# Fitting a minibinder to the edge of a ferric uptake regulator

The surface this binder covered was an exposed β-strand edge, with a stretch of aromatic and aliphatic side chains beside it and a lysine-bearing helix along its rim. It belonged to the ferric uptake regulation protein from Thermotoga, and the binder was a 66-residue miniprotein with four strands and a helix.

Target sequence: MRMTKNREAVFEIIESSRVPLTAEEIHRKLDVNLSTVYRALKFLEERNLVGSFSVGGPRYFFKKKRHYHFLICEKCGKLFPFEECVDEFLEKLQKKYDFSEESHLFLIHGICKECKKEVEK

Starting binder: MDNLFIEIYIPVNGDPVELKVEITLDDDKIKAFIYERRDGEVELIDETGDRELVESLIDLARRVLQ

Computed backbone of the complex, before any changes:
């Protein structure tokens, strides 16, 4: 697989993150143009190394063949990782619907601790 | 009454088939739906009847949210 230094740098940033990242967040971690980040992400998606999703906001990029568990805050939009796993539930789904899973994103929509403090004032 | 919205996305490696589990707690009513995406179309394929497992996911979500 042929990878430029920029493509490797983008992939490593995604790989080291516990949560999915937007192109803007990746851009802030690299000394390259945002357009260079988007081109790298497109390359990584075409090679099936990275996936993406959107839940009514910016597009988030994540490493394929990995499990992500995070809260998305409905007030600030930040993603907060948590460790609790749903593997047993997924195993039952795989049997019932006859598929094999190598990755999943477990999302909880809520309000983070910082935003809860502002509401409780 | 707390409302919860839980999504589980299960992209299948290299396969356009994707499963999504949506769990909603709204006014003490629990709804859990399983959707399948094939070639860009999303279709409701099931309403899960495994109430114990769905309730355990809701309990987990409450612990995460505090």
């Amino acid at each position: 697989m042929r990878m430029t230094k920029n493509r490797e740098a983008v992939f490593e940033i995604i790989e080291s993150s516990r949560v999915p990242l937007t192109a803007e967040e990746i851009h802030r971690k690299l000394d390259v143009n945002l357009s260079t980040v988007y081109r790298a992400l497109k390359f990584l998606e075409e090679r099936n190394l990275v996936g993406s999703f959107s839940v009514g906001g910016p597009r988030y990029f994540f490493k394929k063949k990995r499990h992500y568990h995070f809260l998305i805050c409905e007030k600030c939009g930040k993603l907060f990782p948590f460790e609790e796993c749903v593997d047993e539930f997924l195993e039952k789904l795989q049997k019932k619907y006859d598929f094999s899973e190598e990755s999943h994103l477990f999302l909880i929509h809520g309000i983070c601790k910082e935003c809860k403090k502002e509401v409780e004032k | 009454m707390d409302n919860l919205f839980i999504e589980i996305y299960i992209p299948v490696n290299g396969d356009p088939v994707e499963l999504k589990v949506e769990i909603t707690l709204d006014d003490d009513k629990i709804k859990a739906f399983i959707y399948e995406r094939r070639d860009g179309e999303v279709e409701l394929i099931d309403e899960t009847g495994d109430r114990e497992l769905v309730e355990s996911l809701i309990d987990l979500a409450r612990r995460v949210l505090q």

All structures and binding effects here were computed rather than measured, and could be mistaken.

In the starting model, the binder's first strand extended the target's sheet: Phe5, Glu7 and Tyr9 made backbone hydrogen bonds with target His109, Leu107 and Leu105, respectively. The binder's helix lay across the neighbouring hydrophobic surface. Each mutant was made from, and compared with, the best design so far, called the parent.

## The paired strand and the helix beside it

L60H/A61L changed adjacent residues in the binder's helix. Leu60 had rested against target Glu84 and Phe106, and Ala61 against target Ile108. When evaluated, this mutant was predicted to bind more weakly than the parent. It had no reliable placement on the target, so there were no new contacts to inspect. A polar histidine may have suited the greasy surface poorly, or leucine may have crowded the space that alanine occupied.

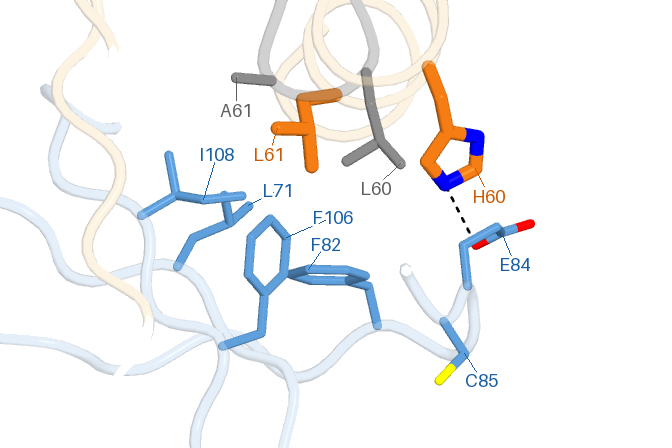
L60H/A61L near target Phe82, Glu84, Phe106 and Ile108, with old side chains in gray, new ones in orange and target residues in blue. These views use one predicted model apiece and draw its polar contacts as dashes; the discussion ignores those that don't recur across predictions.

F5H/E7Y/L60Y involved both strand and helix. Binder Phe5 and Glu7 had both leaned on target His109, with Glu7 also hydrogen-bonding to it, while Leu60 had met target Glu84 and Phe106. The mutations made predicted binding weaker, and the model settled on no dependable complex. Either tyrosine could have been too bulky for its site, but the effects could not be separated.

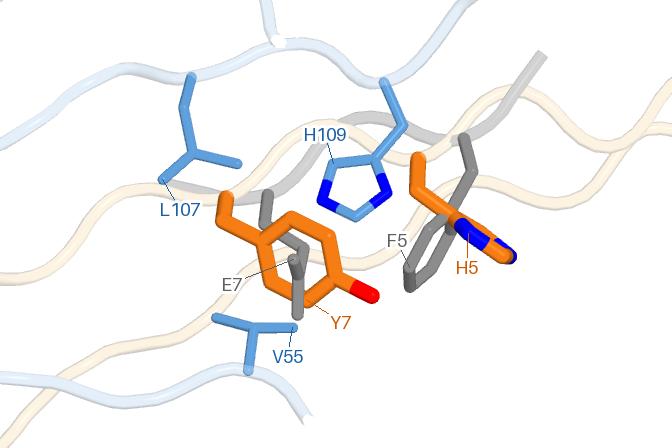
E7Y and F5H beside target Val55, Leu107 and His109.

V12H/N13H/V64W altered the loop after the first strand and the far end of the helix. Binder Val12 had grazed target Ser100, Asn13 had hydrogen-bonded to target Glu102, and Val64 had sat against target Phe82 and Ile108. The computed change in binding was a decrease. The bound arrangement was uncertain, leaving a crowded tryptophan and a disturbed loop as possible explanations.

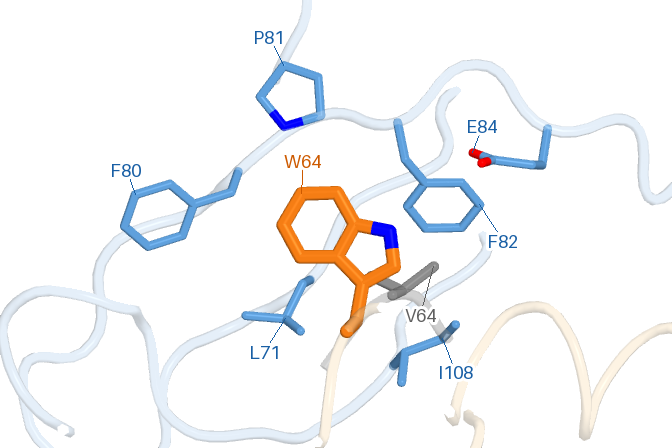
V64W among target Leu71, Phe80, Phe82 and Ile108.

I6M/E7Q/L19V changed residues in the binder's sheet that had touched target Phe106, His109 and Phe99, respectively. Relative to the parent, this was predicted to be a poorer binder, and it could not be docked with confidence. Each swap looked conservative, yet each removed something potentially useful: isoleucine's strand-favouring branch, glutamate's charge or leucine's reach.

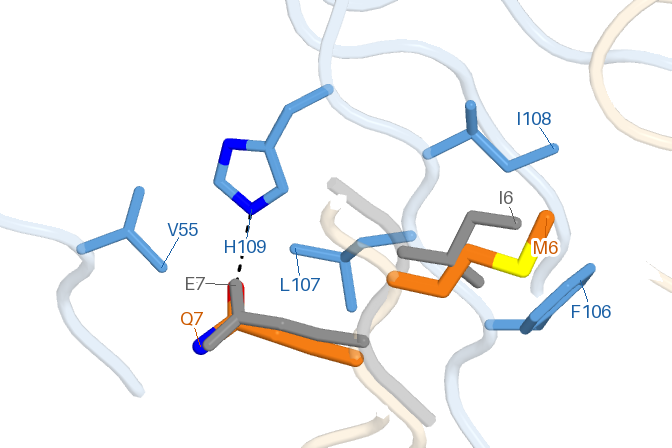
E7Q and I6M alongside target Phe106, Leu107, Ile108 and His109.

## The charged rim and the hydrophobic patch

D46E lengthened an acidic side chain on the binder's fourth strand. Asp46 had formed a salt bridge with target Lys96 and a hydrogen bond with target Tyr97. In the predictions, the mutant seemed to bind about as strongly as the parent. Glutamate kept both interactions, and binder Val12 gained contact with target Phe99. The rim apparently had room for an extra methylene without rewarding it, and the starting design remained the parent.

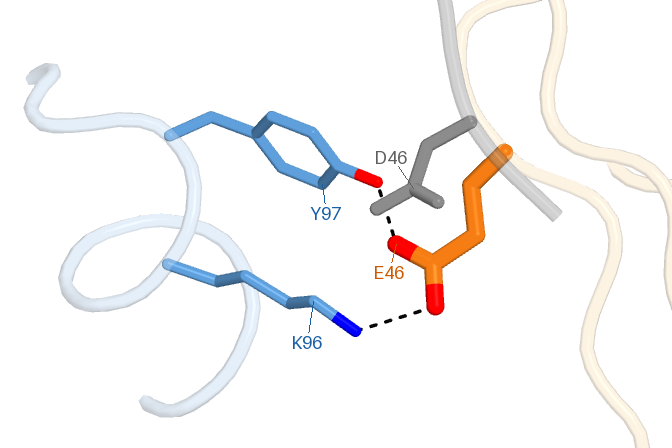
D46E with target Lys96 and Tyr97.

L60I changed the shape, though not the size, of the binder residue lying on target Glu84 and Phe106. On evaluation, it was predicted to bind more strongly, and it became the new parent. Ile60 kept those neighbours and also touched target Phe82. Isoleucine branches closer to the backbone than leucine does, and that compact hydrophobic shape probably fitted the patch better.

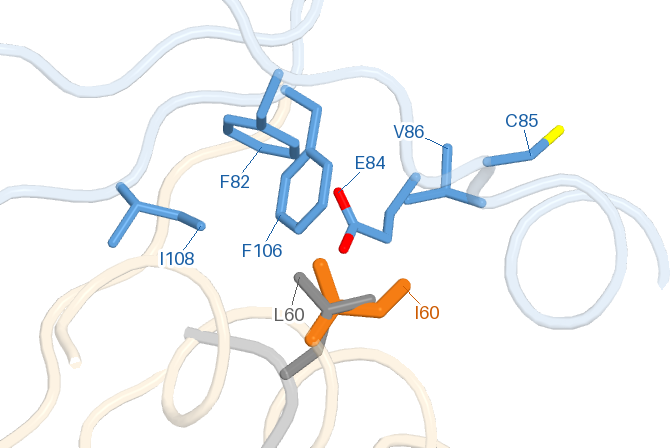
L60I facing target Phe82, Glu84, Val86 and Phe106.

## Along the target's edge strand

E7F put an aromatic ring in place of the binder glutamate that had paired with the backbone of target Leu107 and hydrogen-bonded to target His109. This alone made predicted binding far weaker. No trustworthy complex emerged. A phenyl ring has neither a charge nor a conventional hydrogen-bond acceptor, so the result suggested that glutamate's polar partnership with the histidine was worth more here than added hydrophobic surface.

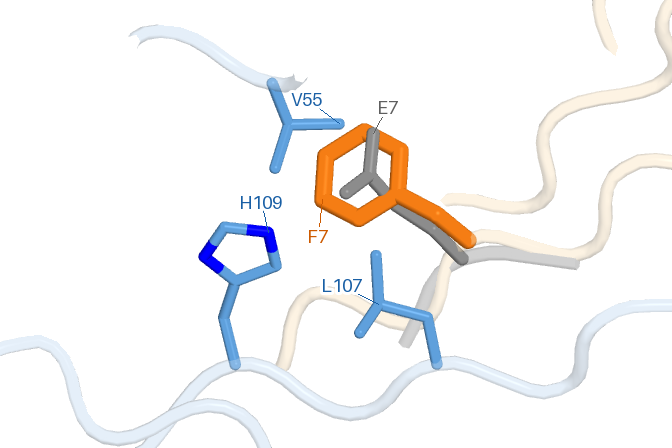
E7F next to target Val55, Leu107 and His109.

F5T/E7T placed threonine, a good strand former, at both binder positions that had lain against target His109. Computed binding decreased. The backbone pairing survived, and Thr7 still hydrogen-bonded to that histidine, but no longer nestled against it. Contacts also shifted farther away, with binder Val21 leaving target Phe89, for example. A hydrogen bond alone may not have replaced glutamate's length and charge, although losing the ring at position 5 could have contributed.

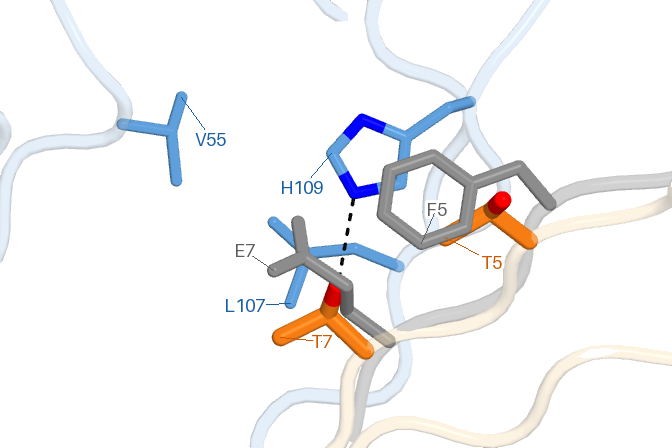
E7T and F5T opposite target Val55, Leu107 and His109.

E7R/E52M/I60G reversed the charge beside target His109, replaced a binder residue that had made a backbone hydrogen bond to target Lys92, and removed the side chain touching target Phe82, Glu84 and Phe106. Against the parent, this was a far poorer binder in the predictions, with no convincing bound position. Losing the glutamate at position 7 was one plausible cause. Glycine was another, since it offers almost no packing surface and tends to loosen helices.

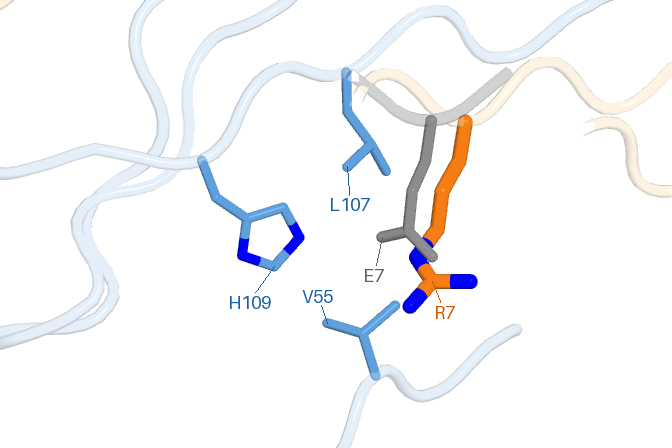
E7R near target Val55, Leu107 and His109.

I6F/G14Y/L19V added aromatic rings at two binder positions and shortened a third. Ile6 had contacted target Phe106, Gly14 had only brushed target Asn48 and Lys64, and Leu19 had rested on target Phe99. The modelled mutant appeared to bind much less strongly, and its placement was unresolved. Crowding at position 6, lost flexibility in the loop or lost reach at position 19 could each have played a part.

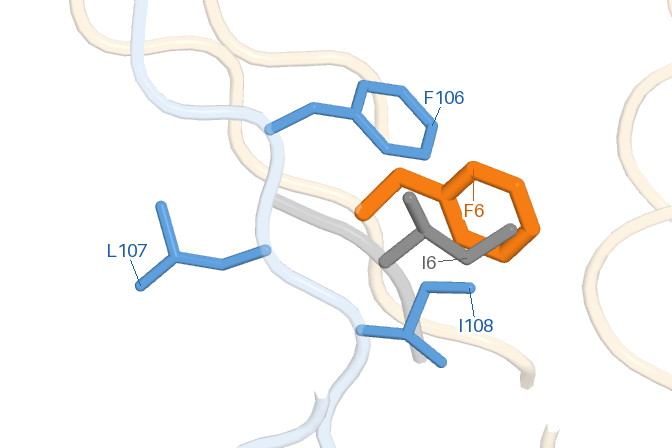
I6F beside target Phe106, Leu107 and Ile108.

## The margins of the interface

R63G removed a side chain on the binder's helix that had formed a salt bridge with target Glu84. Evaluation predicted weaker binding than the parent's. Gly63 made no lasting contact, and despite some gains elsewhere, nearby packing suffered: binder Ile60 lost target Phe106, while binder Val64 and Leu65 lost target Ile108. Arginine had probably helped both through its charge and by keeping the helix well formed.

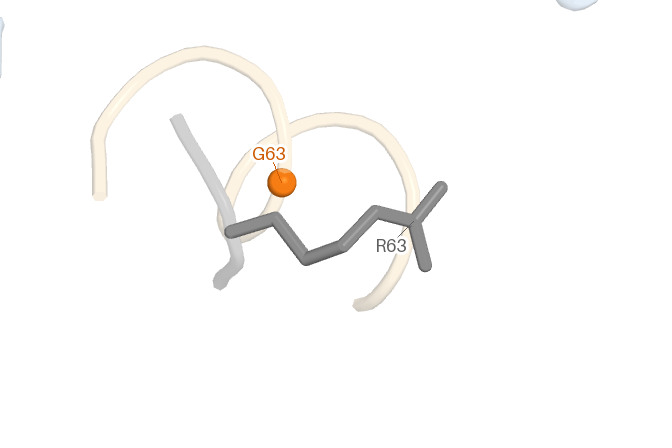
R63G, with the old binder laid onto the new pose and no target residue close enough to be drawn.

F5H/N13H/Q66E changed binder Phe5, which had lain on target His109, and two peripheral residues. In this parent, Asn13 only skimmed target Glu102, and Gln66 scarcely reached target Lys116. The mutations made essentially no difference to predicted binding and were not kept. His5 preserved the backbone pairing and packing with target His109, while His13 and Glu66 made only glancing contacts. Position 5 apparently could accept another flat ring.

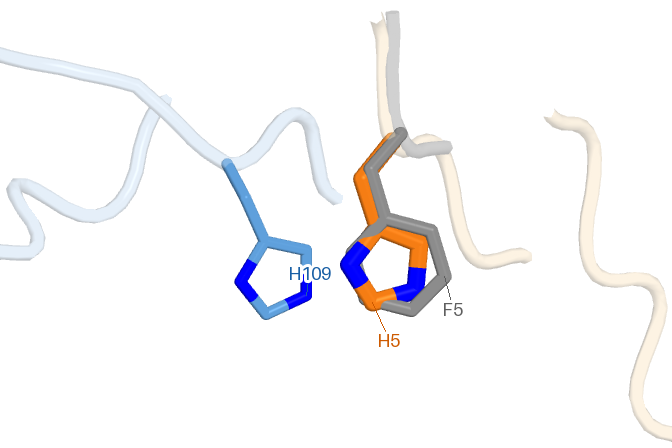
F5H against target His109.

F33R/R37I altered two residues on the binder's third strand, neither of which had consistently touched the target. The predicted change in binding was an increase, so both mutations joined L60I in the parent. The new side chains had no persistent target partners either, and binder Pro11 merely traded target Leu105 for Ser103. The contacts did not explain the gain, though an effect on the binder's own fold was possible.

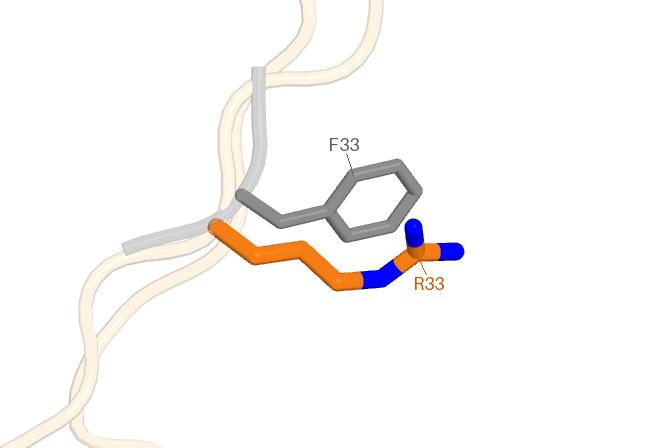
F33R, with no target residue near enough to be shown.

## Around the target's Phe89 and Phe99

L19I/L53F/I60V reshaped three hydrophobic binder residues. Leu19 had touched target Phe99, Leu53 had met target Phe89 and Lys92, and Ile60 had covered target Phe82, Glu84 and Phe106. Relative to the parent, the mutant was a better predicted binder, and all three mutations were carried forward.

Binder Ile19 stayed on target Phe99. The binder's new Phe53 lay against target Phe89 and Lys96, with a backbone hydrogen bond to target Lys92. Val60 kept target Glu84 and Phe106 but let go of Phe82, suggesting that this last contact was dispensable. Aromatic packing at position 53 was a plausible source of the gain, but none of these mutations was tested alone.

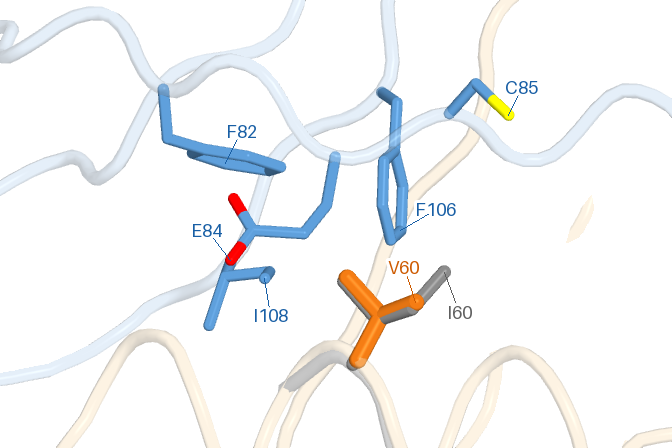
I60V near target Phe82, Glu84, Phe106 and Ile108.

F5I/I10V/F53R replaced the binder's Phe5 on target His109, its Ile10 on target Phe99 and Glu101, and its Phe53 on target Phe89 and Lys96. By prediction, this mutant seemed to bind less strongly than the parent. Ile5 and Val10 retained their predecessors' partners, whereas Arg53 lost the ring's packing and brought a positive charge close to target Lys96. That offered a likely explanation, although the two smaller side chains could also have cost something.

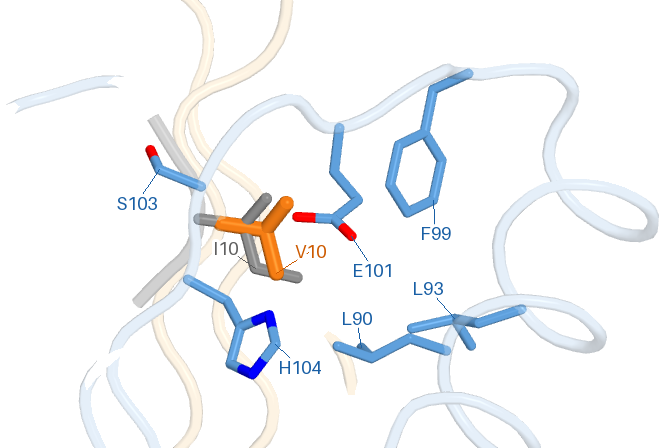
I10V among target Leu93, Phe99, Glu101 and His104.

L57Y enlarged a residue on the binder's helix that had sat among target Val86, Phe89 and Phe106. When evaluated, it was expected to bind more weakly than the parent. Tyrosine reached the same partners, but binder Ile8 lost contact with target Phe89 and Phe106, and binder Phe53 lost its hydrogen bond to target Lys92. The larger side chain may have propped the surfaces apart, holding its own contacts at its neighbours' expense.

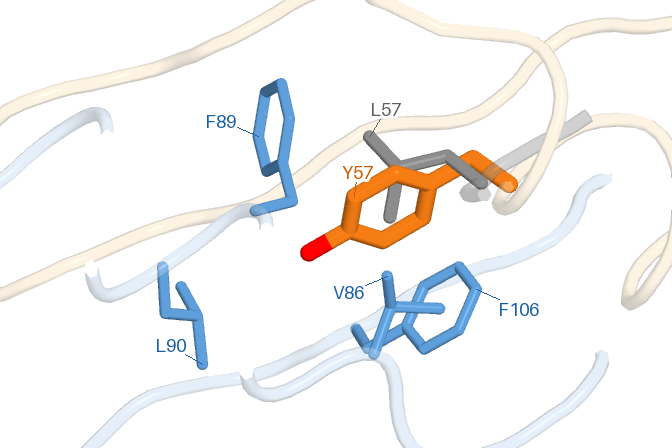
L57Y facing target Val86, Phe89, Leu90 and Phe106.

I8W enlarged a residue on the binder's first strand that had touched the same target rings, Phe89 and Phe106. The mutation made predicted binding stronger and was kept. Trp8 held both partners and extended to target Val86, Leu90 and His104. Binder Tyr9 gained the target's Phe53 and Phe62 while leaving its Leu107, binder Ile10 gained target His104, and binder Val21 lost target Phe89. The broad indole ring probably filled space between the target's helix and strand that isoleucine had left open.

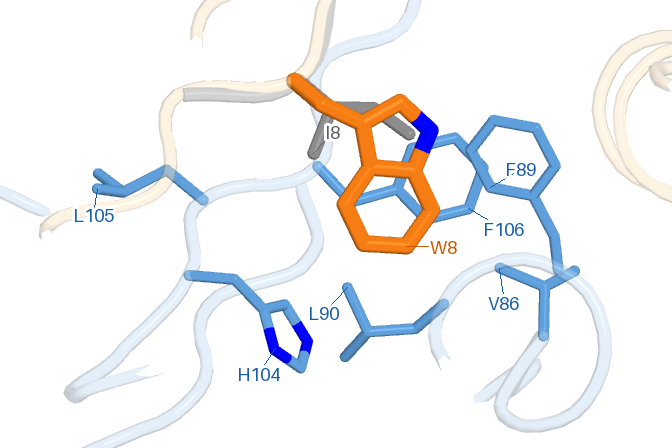
I8W surrounded by target Val86, Phe89, Leu90, His104 and Phe106.

## The whole interface

The best design carried I8W/L19I/F33R/R37I/L53F/L60V. It was predicted to bind far more strongly than the starting design, and its interface was modelled with confidence.

Final binder: MDNLFIEWYIPVNGDPVEIKVEITLDDDKIKARIYEIRDGEVELIDETGDREFVESLIDVARRVLQ

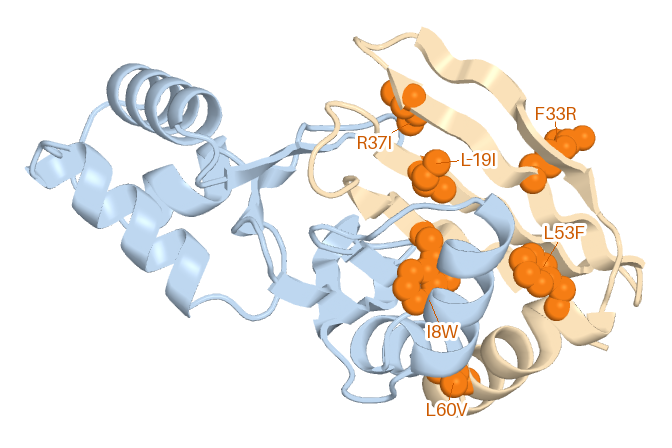
The final complex, with the target in pale blue, the binder in pale orange and side chains that differ from the start as orange spheres.

The predictions favoured a binder that paired with the target's edge strand through positions 5, 7 and 9 and filled the hydrophobic surface alongside it. Position 7 did best as glutamate beside target His109: every mutant replacing it fared worse, although only phenylalanine was tested alone. Position 8 benefited from a large aromatic side chain, while position 57 preferred leucine to tyrosine and position 60 suited a compact, β-branched hydrophobe. Phenylalanine at 53 and isoleucine at 19 were favoured as part of a group. Around the rim, position 46 accepted either acidic residue near target Tyr97, and arginine at 63 did better than glycine.

The predictions argued against glycine in the binder's helix and, less directly, against positive charge facing target Lys96 or bulky rings at positions 6, 60 and 64. What they favoured on this target was extra bulk delivered from the strand at position 8, modest aliphatic side chains at helix positions 57 and 60, and an intact glutamate at position 7.